# Designing an antibody Fv against a Paenibacillus DUF4183 protein

The target was a DUF4183 domain-containing protein from Paenibacillus, possibly just one domain of it.

Target sequence: MIQRYFFIPSIDVTLSEEWRLSAGQFTDDSGKTIERFQSVGKKGYYNLFINGVIQAGGLFDVSKDALYIKRTGTTILAGTPIIIESIKIKAYIV

Starting Fv: VH: EVQLVESGGGLVQPGGSLRLSCAASGFTISYYQMHWVRQAPGKGLEWVASIFALYNIKYYADSVKGRFTISADTSKNTAYLQMNSLRAEDTAVYYCARPALGRYYSSLALAYWGQGTLVTVSS VL: DIQMTQSPSSLSASVGDRVTITCRASQSIYDGLAWYQQKPGKAPKLLIYSVNRLQSGVPSRFSGSRSGTDFTLTISSLQPEDFATYYCQQILDYPWTFGQGTKVEIK

Here is the predicted structure of the unmutated complex.
Amino acid sequence: MIQRYFFIPSIDVTLSEEWRLSAGQFTDDSGKTIERFQSVGKKGYYNLFINGVIQAGGLFDVSKDALYIKRTGTTILAGTPIIIESIKIKAYIV
Amino acid sequence: EVQLVESGGGLVQPGGSLRLSCAASGFTISYYQMHWVRQAPGKGLEWVASIFALYNIKYYADSVKGRFTISADTSKNTAYLQMNSLRAEDTAVYYCARPALGRYYSSLALAYWGQGTLVTVSS
Amino acid sequence: DIQMTQSPSSLSASVGDRVTITCRASQSIYDGLAWYQQKPGKAPKLLIYSVNRLQSGVPSRFSGSRSGTDFTLTISSLQPEDFATYYCQQILDYPWTFGQGTKVEIK
Repeated sequence: MIQRYFFIPSIDVTLSEEWRLSAGQFTDDSGKTIERFQSVGKKGYYNLFINGVIQAGGLFDVSKDALYIKRTGTTILAGTPIIIESIKIKAYIV
Repeated sequence: EVQLVESGGGLVQPGGSLRLSCAASGFTISYYQMHWVRQAPGKGLEWVASIFALYNIKYYADSVKGRFTISADTSKNTAYLQMNSLRAEDTAVYYCARPALGRYYSSLALAYWGQGTLVTVSS
Repeated sequence: DIQMTQSPSSLSASVGDRVTITCRASQSIYDGLAWYQQKPGKAPKLLIYSVNRLQSGVPSRFSGSRSGTDFTLTISSLQPEDFATYYCQQILDYPWTFGQGTKVEIK
């Protein structure tokens, strides 16, 4: 099951420190704000896209309550889309 | 020249509905976040709702969630605020606003504002 | 939600005075702070964005600064056209929030 979450920062953010973005700042595909990110379990994962570019997994963490973007010294410009894709994997034997 | 012109305000009974329009000229609304900010008579500014139509991203103040819907019609270059289940506390001048987004600005602060349209919710 | 506490709620000043208005955020907002001026019957006008950057066309007597979560708007030499209500706004997190305003009146 795939869920997508969207946020656009209103200011430039320089990652001189870890940036915590609460889940409540994000919207789902319908444009509605969310309270929490979908839990993906041990076999699932998250993708993070900044300006459409997928980010390496070591550069961020996701909890149910927040996205954490690690300090890299780079700047995310205002208006840059930040997208989380949560991927929960289930296999069925028929 | 960037211009924003609000319309659709008026007198309405509690529980009623109104749709506000924000007609934009001098730019294409789908490339900008569009915002509604309101001001009750003699009171301060309150942010109401935002839309970035290109990404279908919408935000609402808690006081209006479930009652108000922000939208945009790119063919008419117009943003809308559909207001349902209106209450006396929704009485305000409603402004639409847009940031100045460009290489000389590093913020989406609201640089362009319309003149406002008055909504009065009264029995 | 991020609360913006603005002080004072009003002040009286003479032309030529140095005027200082303070805004405190309830948590870190980085540089996500803007200042607006509003005159009666008019829409707000953006003065300063990103704490200390003047919007195009705004006189240099206006300046902004930050110390932690405390933000300051300064008018170095008040002019007759500066009698207005001033609002701060945070734009880091939704819901976006304004301070309650500071009315600057003629003494």

The site covered the strand and loop residues from F6 to T14 and E17 to R20, a stretch from the helical Q25 to T33, and loop residues A78, G79 and P81. Antibody residues are marked VH or VL and numbered sequentially along each chain. All structures and binding effects here were predicted by computation, and none is an experimental finding.

## 1. VH Y55F and VL D31Y/G32R

VH Y55F with VL D31Y/G32R scored far below the starting design. VH Y55 had rested against target I8 and P81, while both VL residues had only grazed target I11. The variant could not be placed reliably on the target. Two bulkier VL side chains may have crowded the site, but no single edit could be blamed.

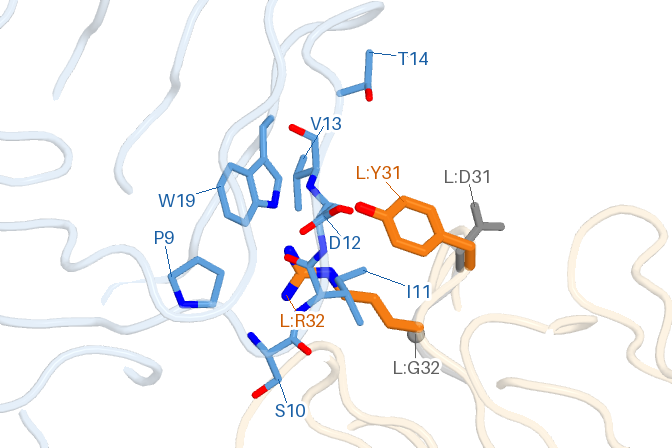
VL D31Y/G32R near target I11, with the variant laid onto the earlier pose, old side chains in gray, new ones in orange and target residues in blue. These views use one predicted model apiece and draw its polar contacts as dashes; the text counts only contacts that most of the models share.

## 2. VL I91L

VL I91L scored level with the starting design, which remained the current lead. Leucine lay against target S10 and I11 just as isoleucine had, suggesting that either hydrophobic shape suited this spot.

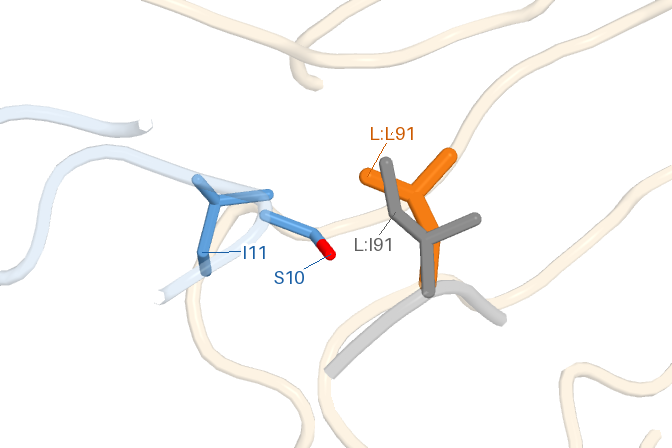
VL I91L beside target S10 and I11.

## 3. VH L108E and VL G32D/D93E

The combination of VH L108E and VL G32D/D93E fell far below the current lead, with no dependable binding mode predicted. VH L108 had leaned on target S10 and shared a backbone hydrogen bond with it. VL G32 had skimmed target I11, and VL D93 had met target Q25. Burying two new negative charges may have been costly, though these edits were not separated.

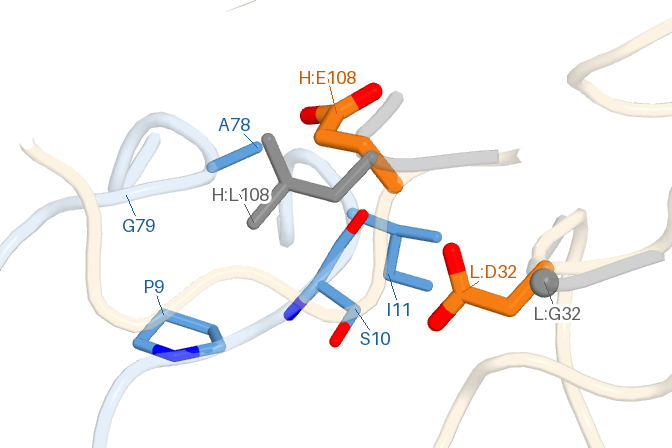
VH L108E and VL G32D near target S10 and I11, with the variant laid onto the earlier pose.

## 4. VH Q33W/S106T and VL D93E

With VH Q33W/S106T and VL D93E, the design scored about even with the current lead and was set aside. VH Q33 had brushed target S10, whereas tryptophan reached target I8. VH T106 kept the backbone hydrogen bond to target D12 and nestled against it, and VL E93 still met target Q25. VL Y30 also picked up target V13, yet the added contacts brought no net gain.

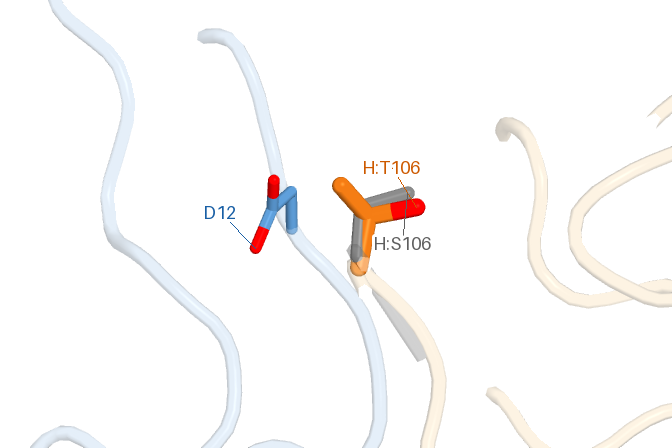
VH S106T beside target D12.

## 5. VL Y30R

VL Y30R scored above the current lead and replaced it. The tyrosine in CDR-L1 had rested on target W19. Arginine kept that contact, added target V13, hydrogen-bonded to the backbone of target T14 and formed a salt bridge with target E17. Its long stem and charged tip seemed well matched to a patch that was both hydrophobic and acidic.

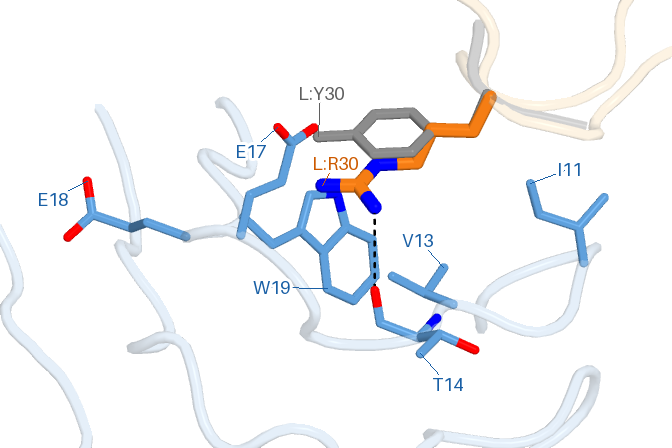
VL Y30R among target V13, T14, E17 and W19.

## 6. VH Y59E

VH Y59E came in below the current lead. The tyrosine in CDR-H2 had covered target Q25, T27 and T33 and hydrogen-bonded to the Q25 backbone. Glutamate only skimmed all three, and VH S106 loosened against target D12. The ring probably supplied a breadth and reach that the smaller acid lacked.

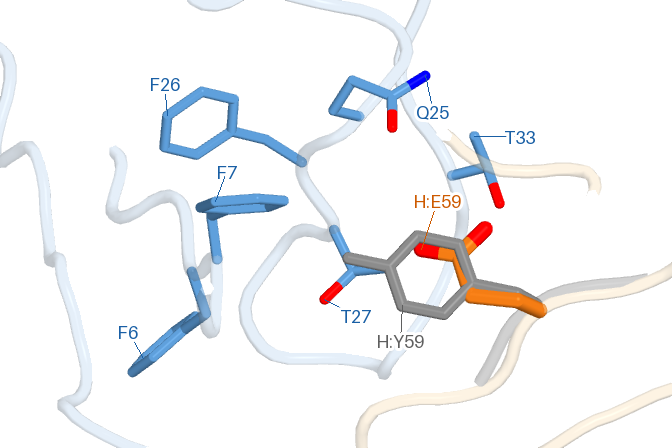
VH Y59E near target Q25, T27 and T33.

## 7. VH Y105H/S107L and VL I29T

VH Y105H/S107L plus VL I29T scored far below the current lead. VH Y105 had lightly touched target D12, and VH S107 target S10, I11 and A78. Their replacements grazed only A78, while VL position 29 stayed at the fringe of target I11.

More tellingly, VH S106 and L108 lost their backbone hydrogen bonds to target D12 and S10. Residues with little contact of their own may have been holding CDR-H3 in shape, although the responsible edit was not isolated.

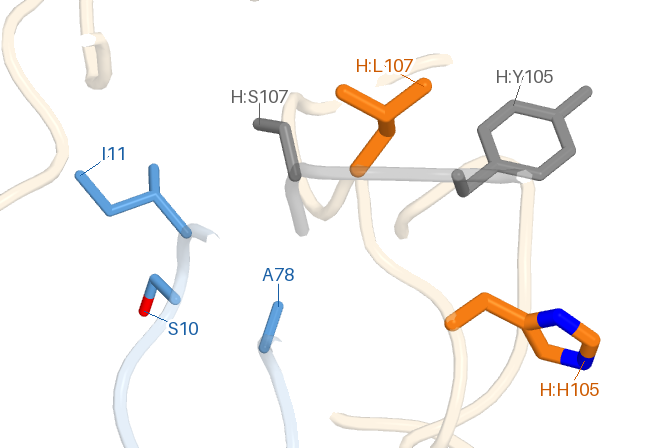
VH Y105H/S107L near target S10, I11 and A78.

## 8. VL D93S

For VL D93S, the score was essentially unchanged, and the current lead stayed. Aspartate had sat against target Q25, which the smaller serine hardly reached. That contact apparently mattered little.

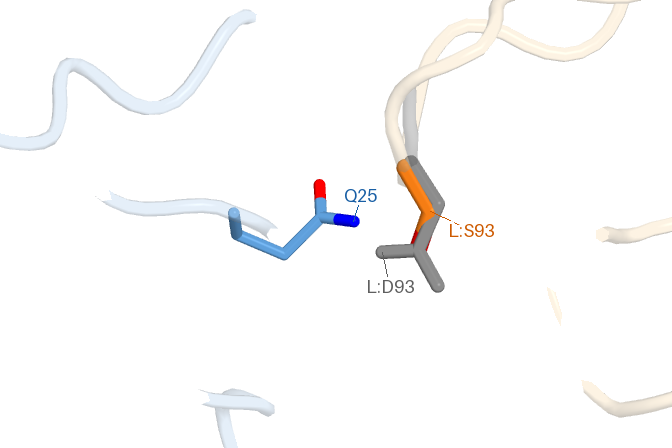
VL D93S beside target Q25.

## 9. VL R30I

VL R30I dropped the design below the current lead. Isoleucine could form neither arginine's hydrogen bond to target T14 nor its salt bridge with target E17, and it only brushed target I11, V13 and W19. VH S106 also eased away from target D12. Like the earlier tyrosine, this result suggested that hydrophobic surface alone could not match arginine's reach and charge.

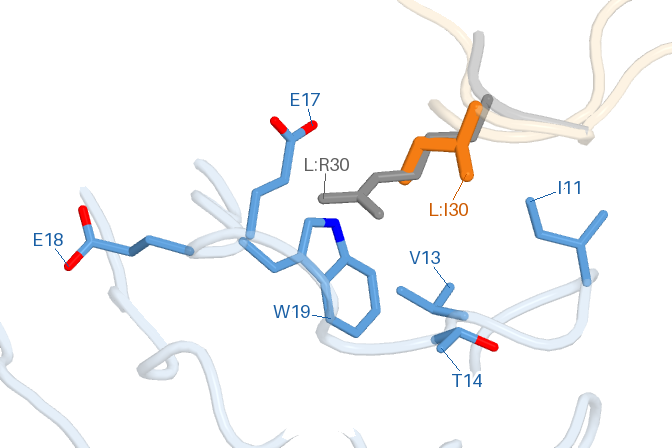
VL R30I near target V13, T14, E17 and W19.

## 10. VH Q33F

Scoring above the current lead, VH Q33F was carried forward. Glutamine's faint contact with target S10 gave way to a ring against the hydrophobic target I8. In CDR-H2, VH N56 and K58 gained hydrogen bonds to the backbones of target D29 and G31. Phenylalanine plausibly filled out the cluster around I8 and settled the neighbouring loop. Tryptophan had reached I8 without a gain, but alongside other edits, so the best ring size remained uncertain.

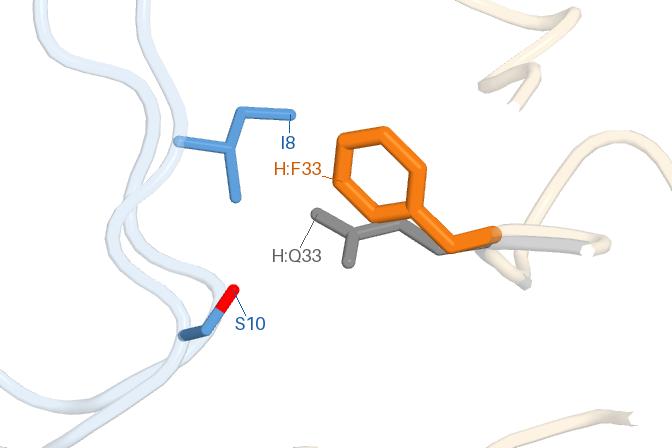
VH Q33F beside target I8 and S10.

## 11. VH F33Q/F52Y and VL R30Y

Together, VH F33Q/F52Y and VL R30Y scored far below the current lead. VH Q33 only grazed target I8 and S10, VH Y52 kept phenylalanine's contact with I8, and VH N56 lost its bond to target D29. VL Y30 rested on target W19 alone, although arginine had itself touched that patch only loosely in the current lead's model. Undoing two earlier gains was the likely cause, leaving the effect of VH F52Y unclear.

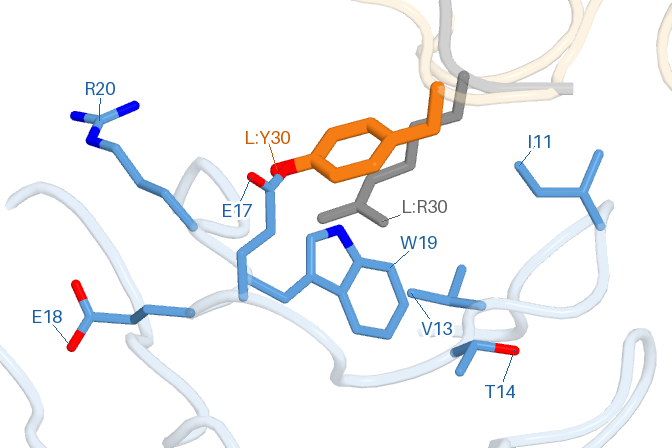
VL R30Y near target E17 and W19.

## 12. VH Y55R

VH Y55R put the design far below the current lead. Tyrosine had spanned target F6, I8 and P81. Arginine kept only F6 and hydrogen-bonded to target T27, while the Fv shifted and VH I57 lost its hold on F6. A new polar bond apparently could not replace a ring on this hydrophobic surface.

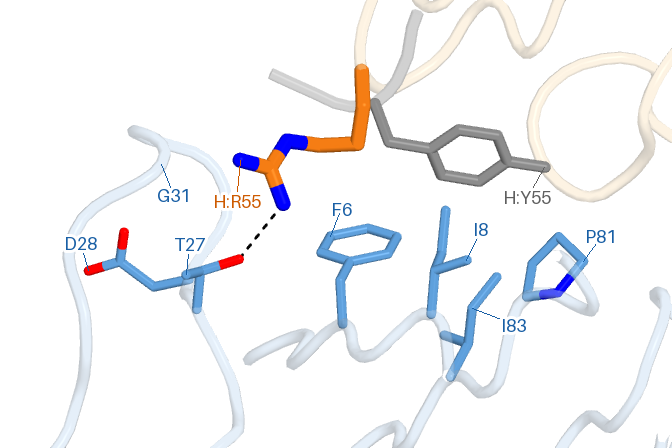
VH Y55R among target F6, I8, T27 and P81.

## 13. VH S106T and VL N52S/D93E

VH S106T with VL N52S/D93E scored on a par with the current lead and was not kept. Threonine preserved serine's contact and backbone bond with target D12, and VL E93 met target Q25 as aspartate had. Neither residue at VL position 52 steadily touched the target.

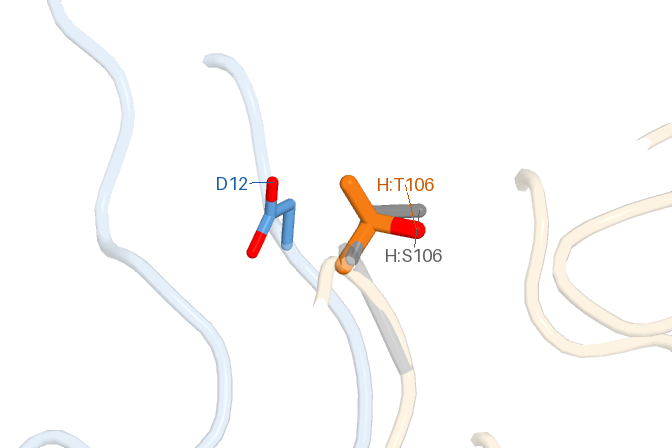
VH S106T next to target D12.

## 14. VH F52Y and VL L92Y/D93E

VH F52Y and VL L92Y/D93E jointly scored above the current lead, and all three were carried forward. VH Y52 stayed against target I8, and VL E93 against target Q25. VL Y92 kept leucine's contact with target I11 and added a hydrogen bond to target W19.

VL R30 regained its bond to target T14, while VH N56 lost one to target S30 and VH S106 loosened against target D12. The bond to W19 offered a plausible explanation, but no variant isolated it.

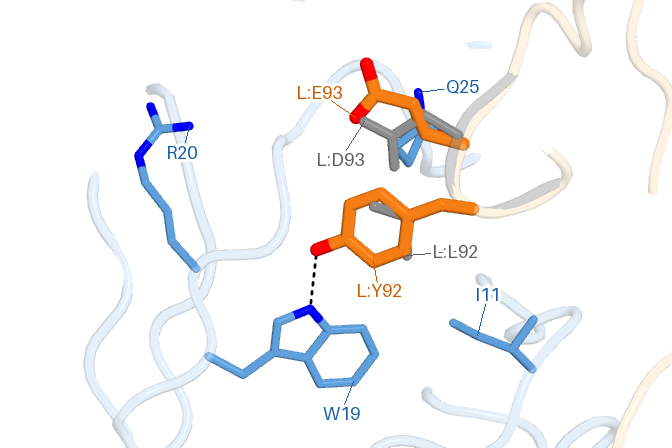
VL L92Y/D93E near target I11, W19 and Q25.

## 15. VH S106T

On its own, VH S106T scored much the same as the current lead and was left out. Threonine added contact with target D12 and kept the backbone hydrogen bond, which did not seem to depend on the extra methyl group.

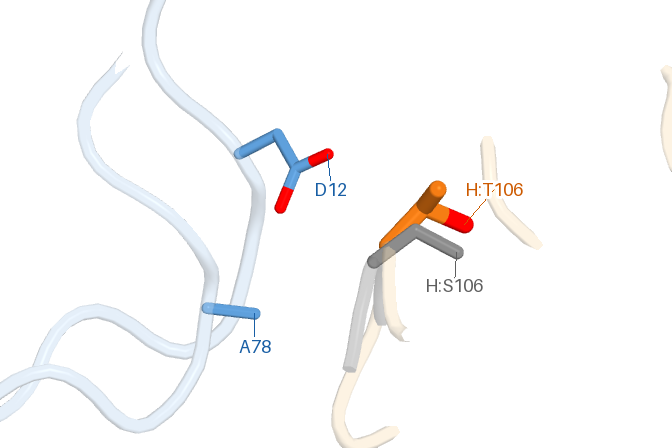
VH S106T near target D12 and A78.

## What the target asked of a binder

The best design came from trial 14 and carried VH Q33F/F52Y and VL Y30R/L92Y/D93E. It scored far above the start, with a confidently predicted interface.

Final Fv: VH: EVQLVESGGGLVQPGGSLRLSCAASGFTISYYFMHWVRQAPGKGLEWVASIYALYNIKYYADSVKGRFTISADTSKNTAYLQMNSLRAEDTAVYYCARPALGRYYSSLALAYWGQGTLVTVSS VL: DIQMTQSPSSLSASVGDRVTITCRASQSIRDGLAWYQQKPGKAPKLLIYSVNRLQSGVPSRFSGSRSGTDFTLTISSLQPEDFATYYCQQIYEYPWTFGQGTKVEIK

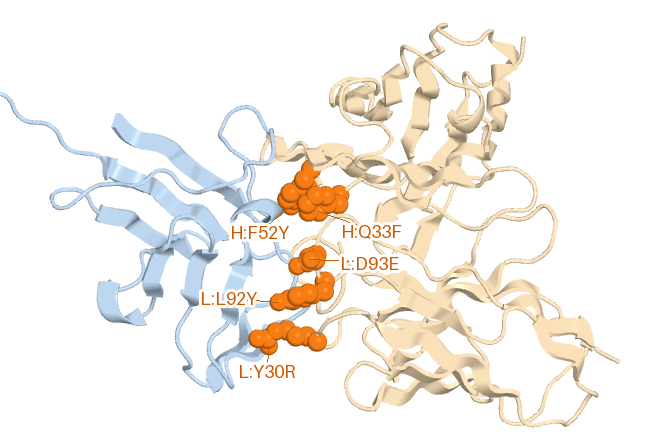
The final complex, with the target in pale blue, the binder in pale orange and side chains that differ from the start as orange spheres.

The predictions favored a hydrophobic, largely aromatic cover over target F6, I8 and P81, supplied by VH F33, Y52, Y55 and I57. They also favored tyrosine at VH 59, beside target Q25, T27 and T33, and arginine at VL 30, reaching across target V13 and W19 to E17. VL Y92, bridging target I11 and W19, belonged to a favorable set of edits.

Backbone hydrogen bonds from VH S106 and L108 to target D12 and S10 appeared worth preserving. VL 91, VL 93 and VH 106 tolerated modest changes.

The predictions argued against replacing VH Y55 with arginine, VH Y59 with glutamate, or VL R30 with a hydrophobic residue. Less certainly, since those edits came in groups, they discouraged added bulk or charge at VL 31 and 32, an acid at VH 108, and changes at VH 105 and 107.